# A helical minibinder on ADP-ribose pyrophosphatase

The starting design is a 63-residue minibinder with three helices, set against the strands and loops of an ADP-ribose pyrophosphatase from Actinomycetes. All structures here are models, and every effect on binding is computed from them rather than measured.

Target sequence: MATNEEQTRWIVHGERLIYDNRWIRLGLVDVAIPDGERFEHHVVHLDRAAIAVVVDDQNRVLLMWRHRFLADRWGWELPGGLIDAGEDAMATAAREVEEETGYRPKEIEHLITYQPMAGMVDSEHNLFLVRGAELVGKPTGEIEADLIEWVPMSEIPDMIARGDIWTSGTLIGLYAARDRLNGVSA

Starting binder sequence: SRAREMDRALLKTAVDLISNPKEYGLTGETLESIVSILMEKMSDDSQRAIKAYLERNRDKYES

Co-folded model of the target and the binder:
């Protein structure tokens, strides 16, 4: 495999947009794969996303209980939203936490960055660790969640095991935050 | 609001794709994948509307 890396590289020859508005860009990417086959591949471009792991001084994490239609399934999720053009990712994380939960973040640092579905979706996801937050009001954004709770981090492994936490951004954020808070990712 | 503006755009996009998949080079499998991606970012109300719309229009994209 390592000896064939150059022979396994996909080559992009261009892209044409087939649907385009402020929020969604659907394109056809002209690609060639290693055996010489050349075709157009659909790609969805969305705005970048910012997601926050908000931890208090009692080692609790701020989570939202919400329903996801495709799986027809409830789960605990981290607050977050899409980053507007020109907006800083960290500023977005802070704004979304306050809008969705009513808590104003105190200290924010970058945690990790990832792509959610690298084969088809271009939407860079930026995860932040928030240390401390102050309740400043009720959620002022669109209501997306049934409940907003501070959950002890010690309960999270059992919640994951029983399927109450199951979406990728939340799982990645919680695992990355645990490692950072325990000093594993120095 | 920004969330409502985004929700309307996602809903409109999904409806346009479901209504005329051939115009966008979409087959049933690719159409369903893209609609699923869009729905993940929609409000619950919009998701229910798109689910109903998909059911009404299955003949357009499954054949």
């Amino acid at each position: 495999m390592a000896t064939n890396e150059e022979q396994t590289r996909w080559i992009v020859h261009g892209e044409r947009l087939i649907y385009d508005n402020r929020w969604i860009r659907l394109g056809l990417v002209d690609v060639a794969i290693p055996d010489g086959e050349r075709f157009e591949h659909h790609v969805v471009h969305l705005d970048r996303a910012a997601i926050a792991v908000v931890v208090d001084d009692q080692n609790r994490v701020l989570l939202m209980w919400r329903h996801r239609f495709l799986a027809d399934r409830w789960g605990w999720e981290l607050p977050g939203g899409l980053i507007d053009a020109g907006e800083d990712a960290m500023a977005t994380a802070a704004r979304e936490v306050e809008e969705e939960t009513g808590y104003r973040p105190k200290e924010i640092e970058h945690l990790i960055t990832y792509q959610p579905m690298a084969g088809m979706v271009d939407s860079e996801h930026n995860l932040f660790l928030v240390r401390g937050a102050e309740l400043v009001g009720k959620p002022t954004g669109e209501i997306e969640a049934d409940l907003i709770e501070w959950v002890p981090m010690s309960e999270i492994p059992d919640m994951i095991a029983r399927g109450d936490i199951w979406t990728s951004g939340t799982l990645i954020g919680l695992y990355a935050a645990r490692d950072r808070l325990n000093g594993v990712s120095a | 609001s920004r969330a409502r503006e985004m929700d309307r755009a996602l809903l409109k996009t999904a409806v346009d794709l479901i209504s005329n998949p051939k115009e966008y080079g979409l087959t049933g499998e690719t159409l369903e994948s893209i609609v699923s991606i869009l729905m993940e970012k929609m409000s619950d109300d919009s998701q229910r509307a798109i689910k109903a719309y998909l059911e009404r229009n299955r003949d357009k994209y499954e054949s």

Binder helix 1 runs along the target's Y19, W23 and I24, with salt bridges to target R22 and D84 near its beginning. The loop that follows passes over target H42. Helix 2 lies across target V44, M120 and V121, and helix 3 reaches target F69.

## The first half of helix 1

Trial 1 makes the substitution L10F, and predicted affinity is much higher. The binder's leucine touches only target I24, whereas phenylalanine keeps that contact and also reaches W23, L46 and L82. The larger ring probably fills a hydrophobic recess that leucine leaves partly empty. Elsewhere, binder D44 and D45 come near the like-charged target E144. L10F is carried forward as the current lead.

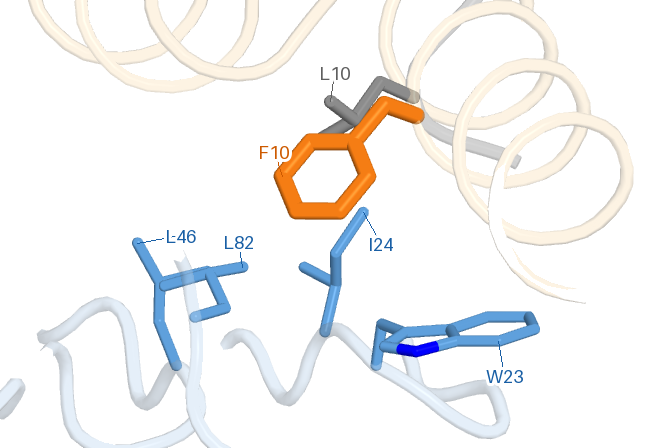
L10F among target W23, I24, L46 and L82, with the old side chain in gray, the new one in orange and target residues in blue. Only one of the repeated predictions is pictured each time, with dashes for its possible hydrogen bonds; the text counts only contacts that most of the models share.

With A3R in trial 2, predicted affinity is essentially unchanged. The binder's alanine rests against target E142. Arginine does too, and adds salt bridges to target E96 and E99, but it also approaches target R95. That repulsion, together with the cost of ordering a long side chain, may cancel the attraction. The lead keeps alanine.

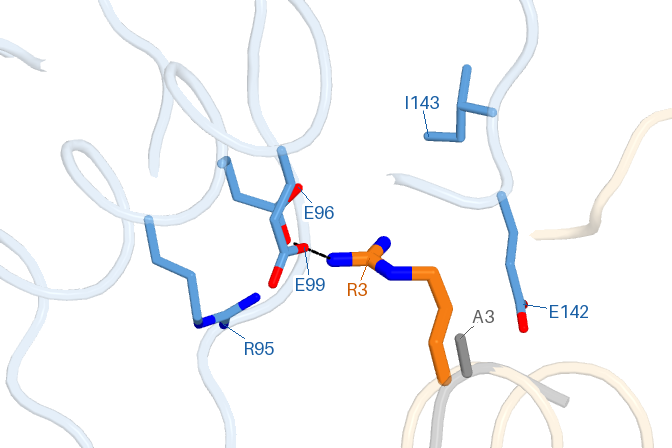
A3R with target R95, E96, E99, E142 and I143.

## The central faces of helices 1 and 2

Trial 3, I34Q, gives much lower predicted affinity. In the current lead, this helix 2 isoleucine sits against target H42 and V44. With glutamine, the binder cannot be placed reliably, so there are no new contacts to interpret. A likely cause is that the amide gives up water on entering the interface and finds no hydrogen-bond partner in return.

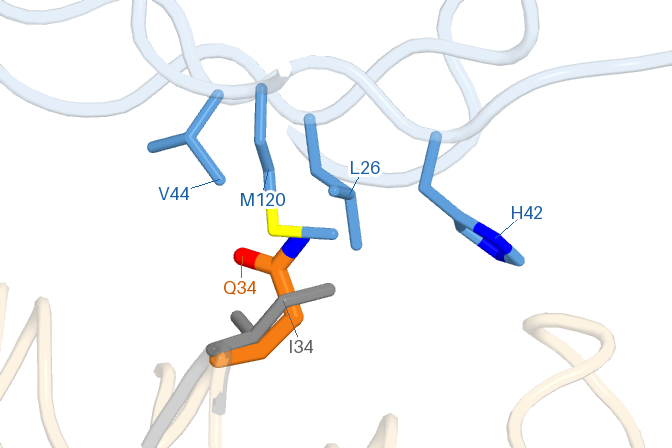
I34Q laid onto the earlier design's pose, with target L26, H42, V44 and M120.

In trial 4, L17Y lowers predicted affinity sharply. The binder's leucine makes a nonpolar contact with target L26, while the tyrosine variant has no dependable docking geometry. The site may lack room for a longer, rigid ring tipped with a hydroxyl.

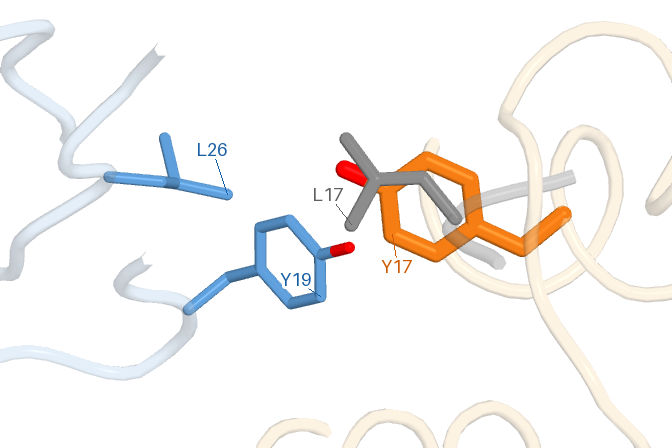
L17Y beside target Y19 and L26.

Trial 5 introduces I37E, and predicted affinity is far lower. Binder I37 lies against target M120 and V121, and how the glutamate variant sits is uncertain. Burying a carboxylate against methionine and valine would be costly, which plausibly accounts for the loss. The current lead still carries L10F alone.

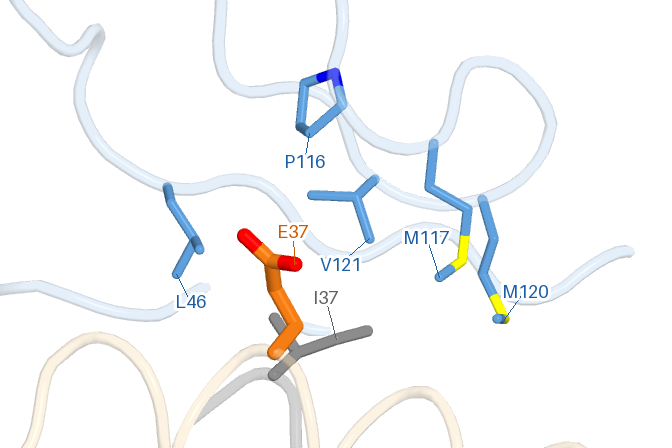
I37E with target L46, P116, M117, M120 and V121.

## The N-terminus and the loop after helix 1

For R2A, in trial 6, predicted affinity is lower. The binder's arginine forms a salt bridge with target D84 and leans on target W23. Alanine loses the bridge and only grazes the tryptophan. It also removes a close approach to the positive target R95, but that relief apparently does not repay what is lost. Arginine stays.

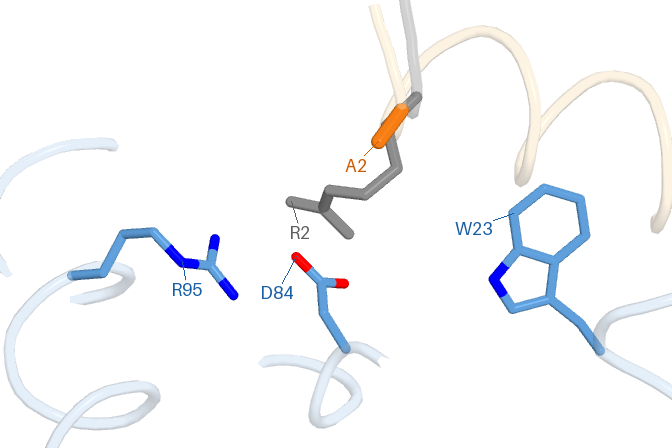
R2A near target W23, D84 and R95.

Trial 7 is G25H, which brings higher predicted affinity. The glycine in the binder's loop hardly meets target H42. Histidine hydrogen-bonds to target R16 and rests on target L28, and a backbone hydrogen bond to H42 appears. A ring that offers both polar nitrogens and a flat face seems to suit this mixed patch of strand, even though binder F10 loses touch with target L82. The current lead now carries L10F and G25H.

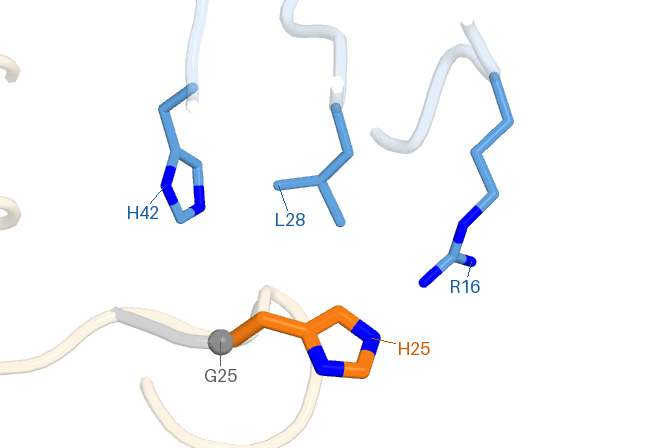
G25H with target R16, L28 and H42.

## Beside target F69 and L70

K51T, in trial 8, leaves predicted affinity about where it was. Lysine and threonine at this helix 3 position both just brush target F69. Elsewhere, binder M6 and I37 gain nonpolar contacts while binder H25 loses its backbone hydrogen bond. The position looks peripheral, and the substitution is not kept.

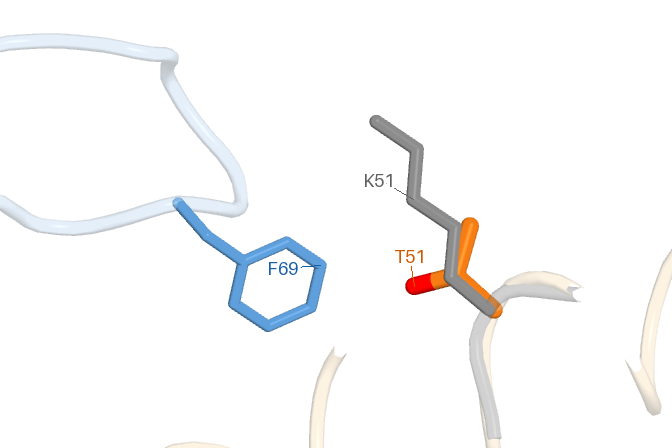
K51T beside target F69.

Trial 9 makes S36M, with no appreciable change in predicted affinity. The binder's serine scarcely reaches target L70, and methionine settles against it. Binder F10 also regains target L82, but binder H25 loses its hydrogen bond to target R16. These changes may offset one another, or the added contact may simply be worth little. The lead retains serine.

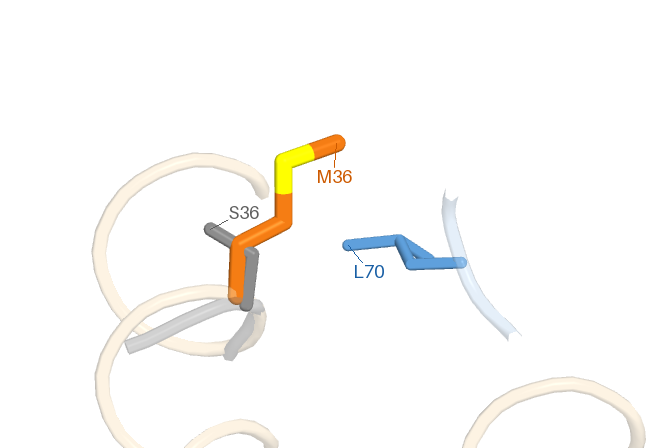
S36M next to target L70.

## Along the target's strands and W23

In trial 10, I34Y makes predicted affinity much lower. The binder's isoleucine fits against target H42 and V44, whereas the tyrosine variant yields no trustworthy placement. Since glutamine also fares badly here, the site probably needs a compact, wholly nonpolar side chain.

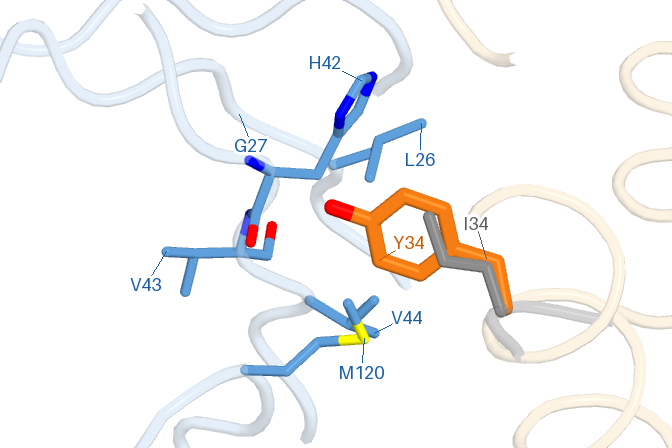
I34Y laid onto the earlier design's pose, among target residues including L26, H42, V44 and M120.

Trial 11 makes F10L, and predicted affinity falls far below that of the current lead. The binder's leucine holds on to target I24 but gives up W23 and L46. New contacts by binder M6, I37 and D44 do not make up the difference. The ring's advantage therefore holds with either glycine or histidine at binder position 25.

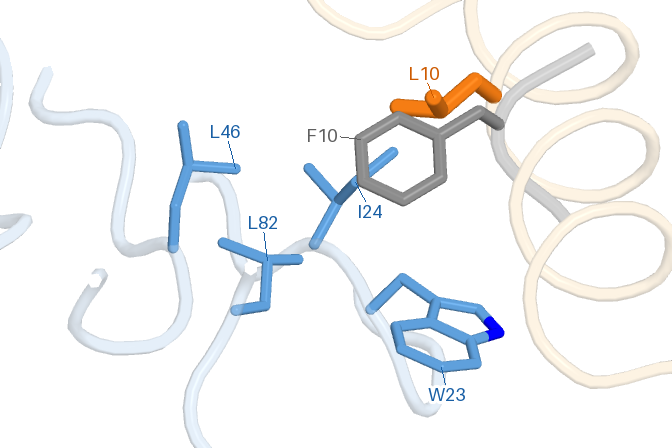
F10L with target W23, I24, L46 and L82.

With D16L in trial 12, predicted affinity is much lower. The binder's aspartate both touches target Y19 and hydrogen-bonds to it. A leucine side chain cannot make that bond, and the variant's position on the target is unresolved. The polar link may help set the register of helix 1 in a way that added hydrophobic surface cannot.

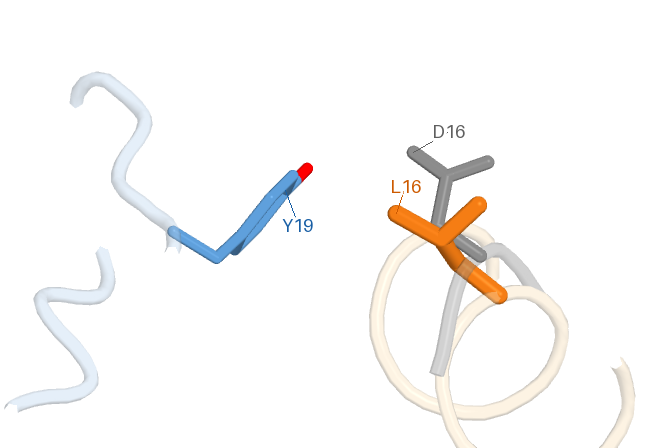
D16L beside target Y19.

Trial 13, M6Y, comes out lower in predicted affinity. The binder's methionine lies on target W23, and tyrosine touches both W23 and L82, so the contacts do not explain the drop. Perhaps flexible methionine adapts to this space more easily than a ring does. The current lead remains L10F with G25H.

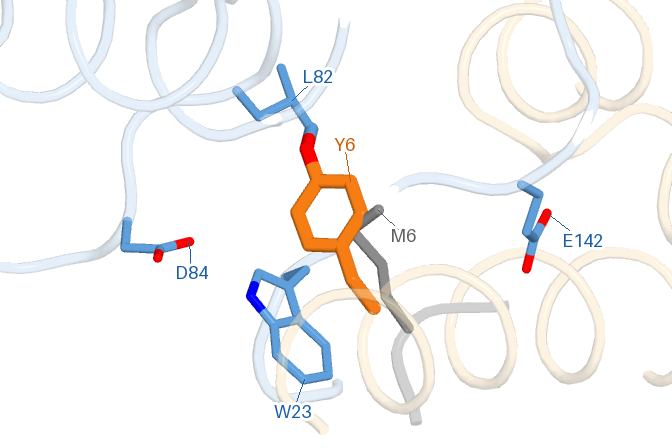
M6Y among target W23, L82, D84 and E142.

## Helix 2 and the segments on either side

In trial 14, K41E has little effect on predicted affinity. The binder's lysine makes only glancing contact with target L46 and L82. Glutamate sits against L82, and the neighboring binder E40 gains a salt bridge to target R68, while binder A3 loses target E142. That the charge can be reversed so quietly suggests the lysine's charge contributes little. The lead is unchanged.

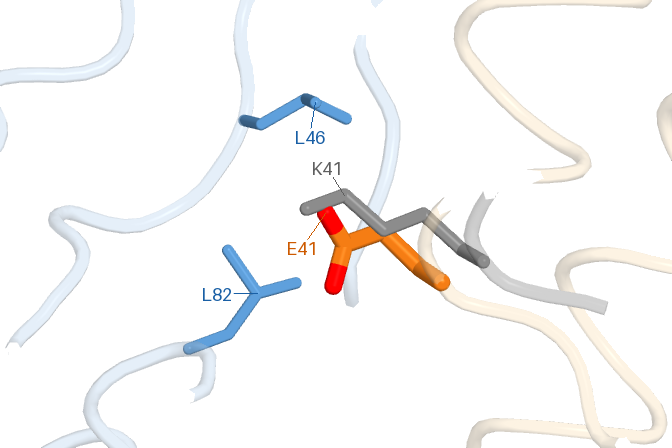
K41E with target L46 and L82.

Trial 15 places L26I in the binder's loop, and predicted affinity is far lower. Both isomers contact target H42. Binder H25 loses its hydrogen bond to target R16, while binder M6, S33 and I34 gain contacts. The same bond disappears without penalty in trial 9, so the contacts do not account for a loss this large. Branching next to the backbone may disturb the loop's shape. Leucine is retained.

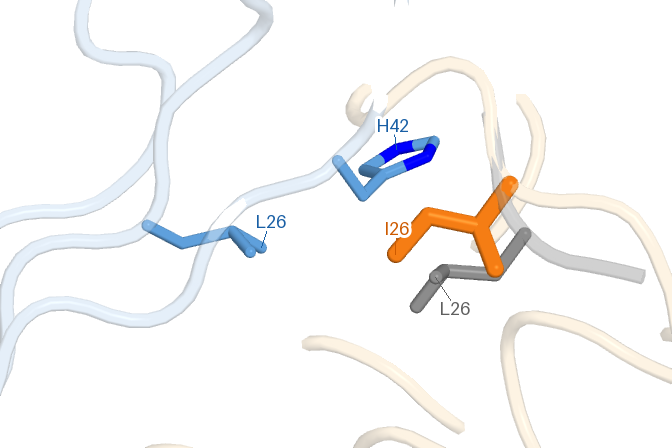
Binder L26I with the target's own L26 and H42.

Q47R, in trial 16, lowers predicted affinity. Glutamine and arginine at this helix 3 position both lie against target F69, but arginine brings a positive charge close to target R66 and R68. Repulsion is the likely cause, although binder H25 also loses its backbone hydrogen bond to target H42. The lead keeps glutamine.

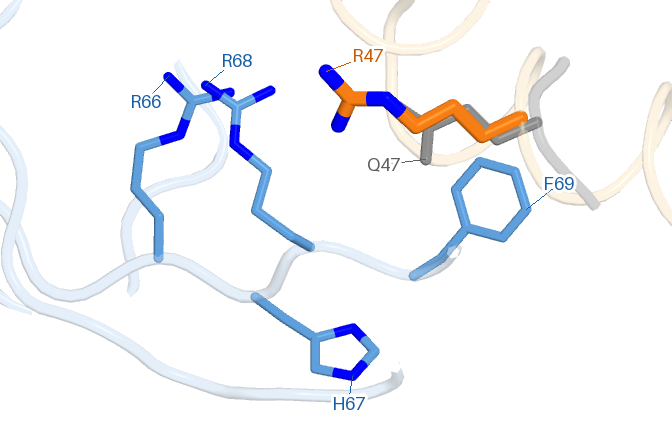
Q47R near target R66, H67, R68 and F69.

Trial 17 makes K41W, and predicted affinity is higher. Where the binder's lysine only skims target L46 and L82, tryptophan nestles against target A49, G81 and L82. Other contacts form as well: binder F10 with target L82, binder I34 with target M120, and binder I37 with target V44. Given the neutral result with glutamate, the gain probably comes from filling space with a broad ring and not from removing a positive charge. K41W joins L10F and G25H in the current lead.

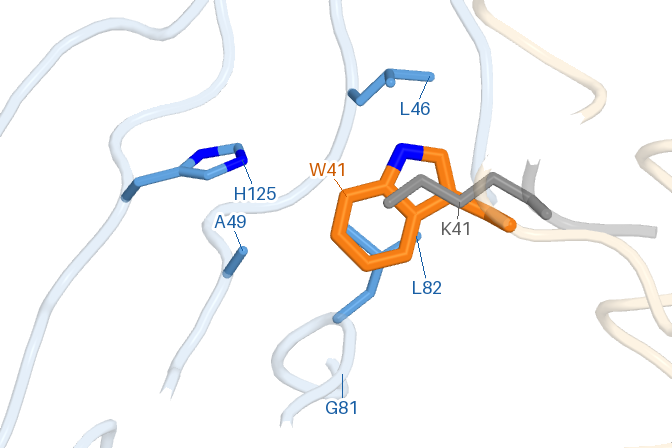
K41W among target L46, A49, G81, L82 and H125.

## The start of helix 1

Trial 18 applies A3R to this lead, and predicted affinity stays about level. The binder's alanine now has no persistent target contact. Arginine touches target E142 and bridges to E96 and E99, again next to R95. Binder D44 gains a hydrogen bond to the backbone of target E144, while binder Q47 loses target F69. As in trial 2, salt bridges in this patch of mixed charge seem to bring no net benefit, and alanine stays.

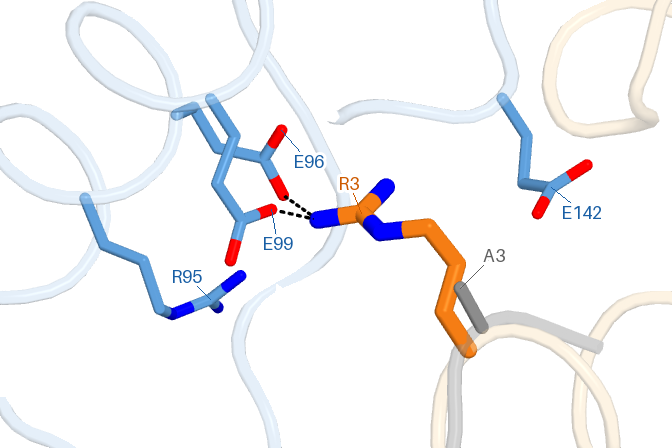
A3R with target R95, E96, E99 and E142.

## The whole interface

The best design overall is that of trial 17, carrying L10F, G25H and K41W. Its predicted affinity is much higher than that of the starting design, and its interface is modeled with confidence.

Final binder sequence: SRAREMDRAFLKTAVDLISNPKEYHLTGETLESIVSILMEWMSDDSQRAIKAYLERNRDKYES

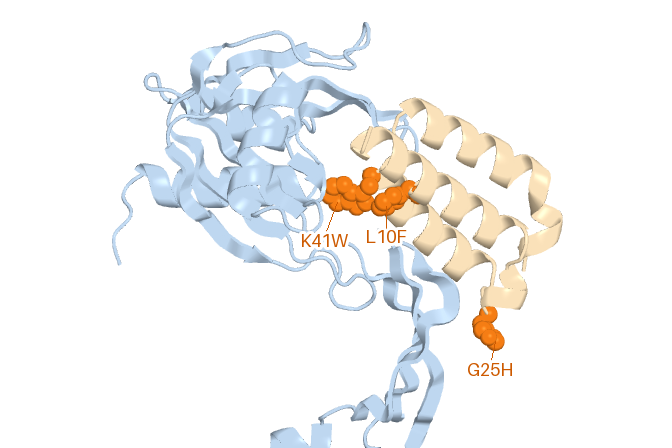
The final complex, with the target in pale blue, the binder in pale orange and the side chains that differ from the start as orange spheres.

The predictions favor large aromatic side chains at two binder positions near target L82: phenylalanine at 10, which also reaches target W23, I24 and L46, and tryptophan at 41, against target A49 and G81. Across the middle of the interface they favor aliphatic side chains of a particular shape, with binder L17 on target L26, binder L26 on target H42, and binder I34 and I37 over target V44 and M120. The favored polar residues have specific partners: binder R2 with target D84, binder D16 with target Y19, and binder H25 with target R16.

The models argue against polar or charged replacements for the binder's central isoleucines, tyrosine at binder positions 6, 17 or 34, isoleucine at 26, and a positive charge at 47 beside the target's arginines. They are indifferent to the substitutions tried at binder positions 3, 36 and 51, so an added contact is not enough by itself. The predicted gains come where a ring reaches target surface that the old side chain left unused, while the aliphatic center and its polar anchors stay in place.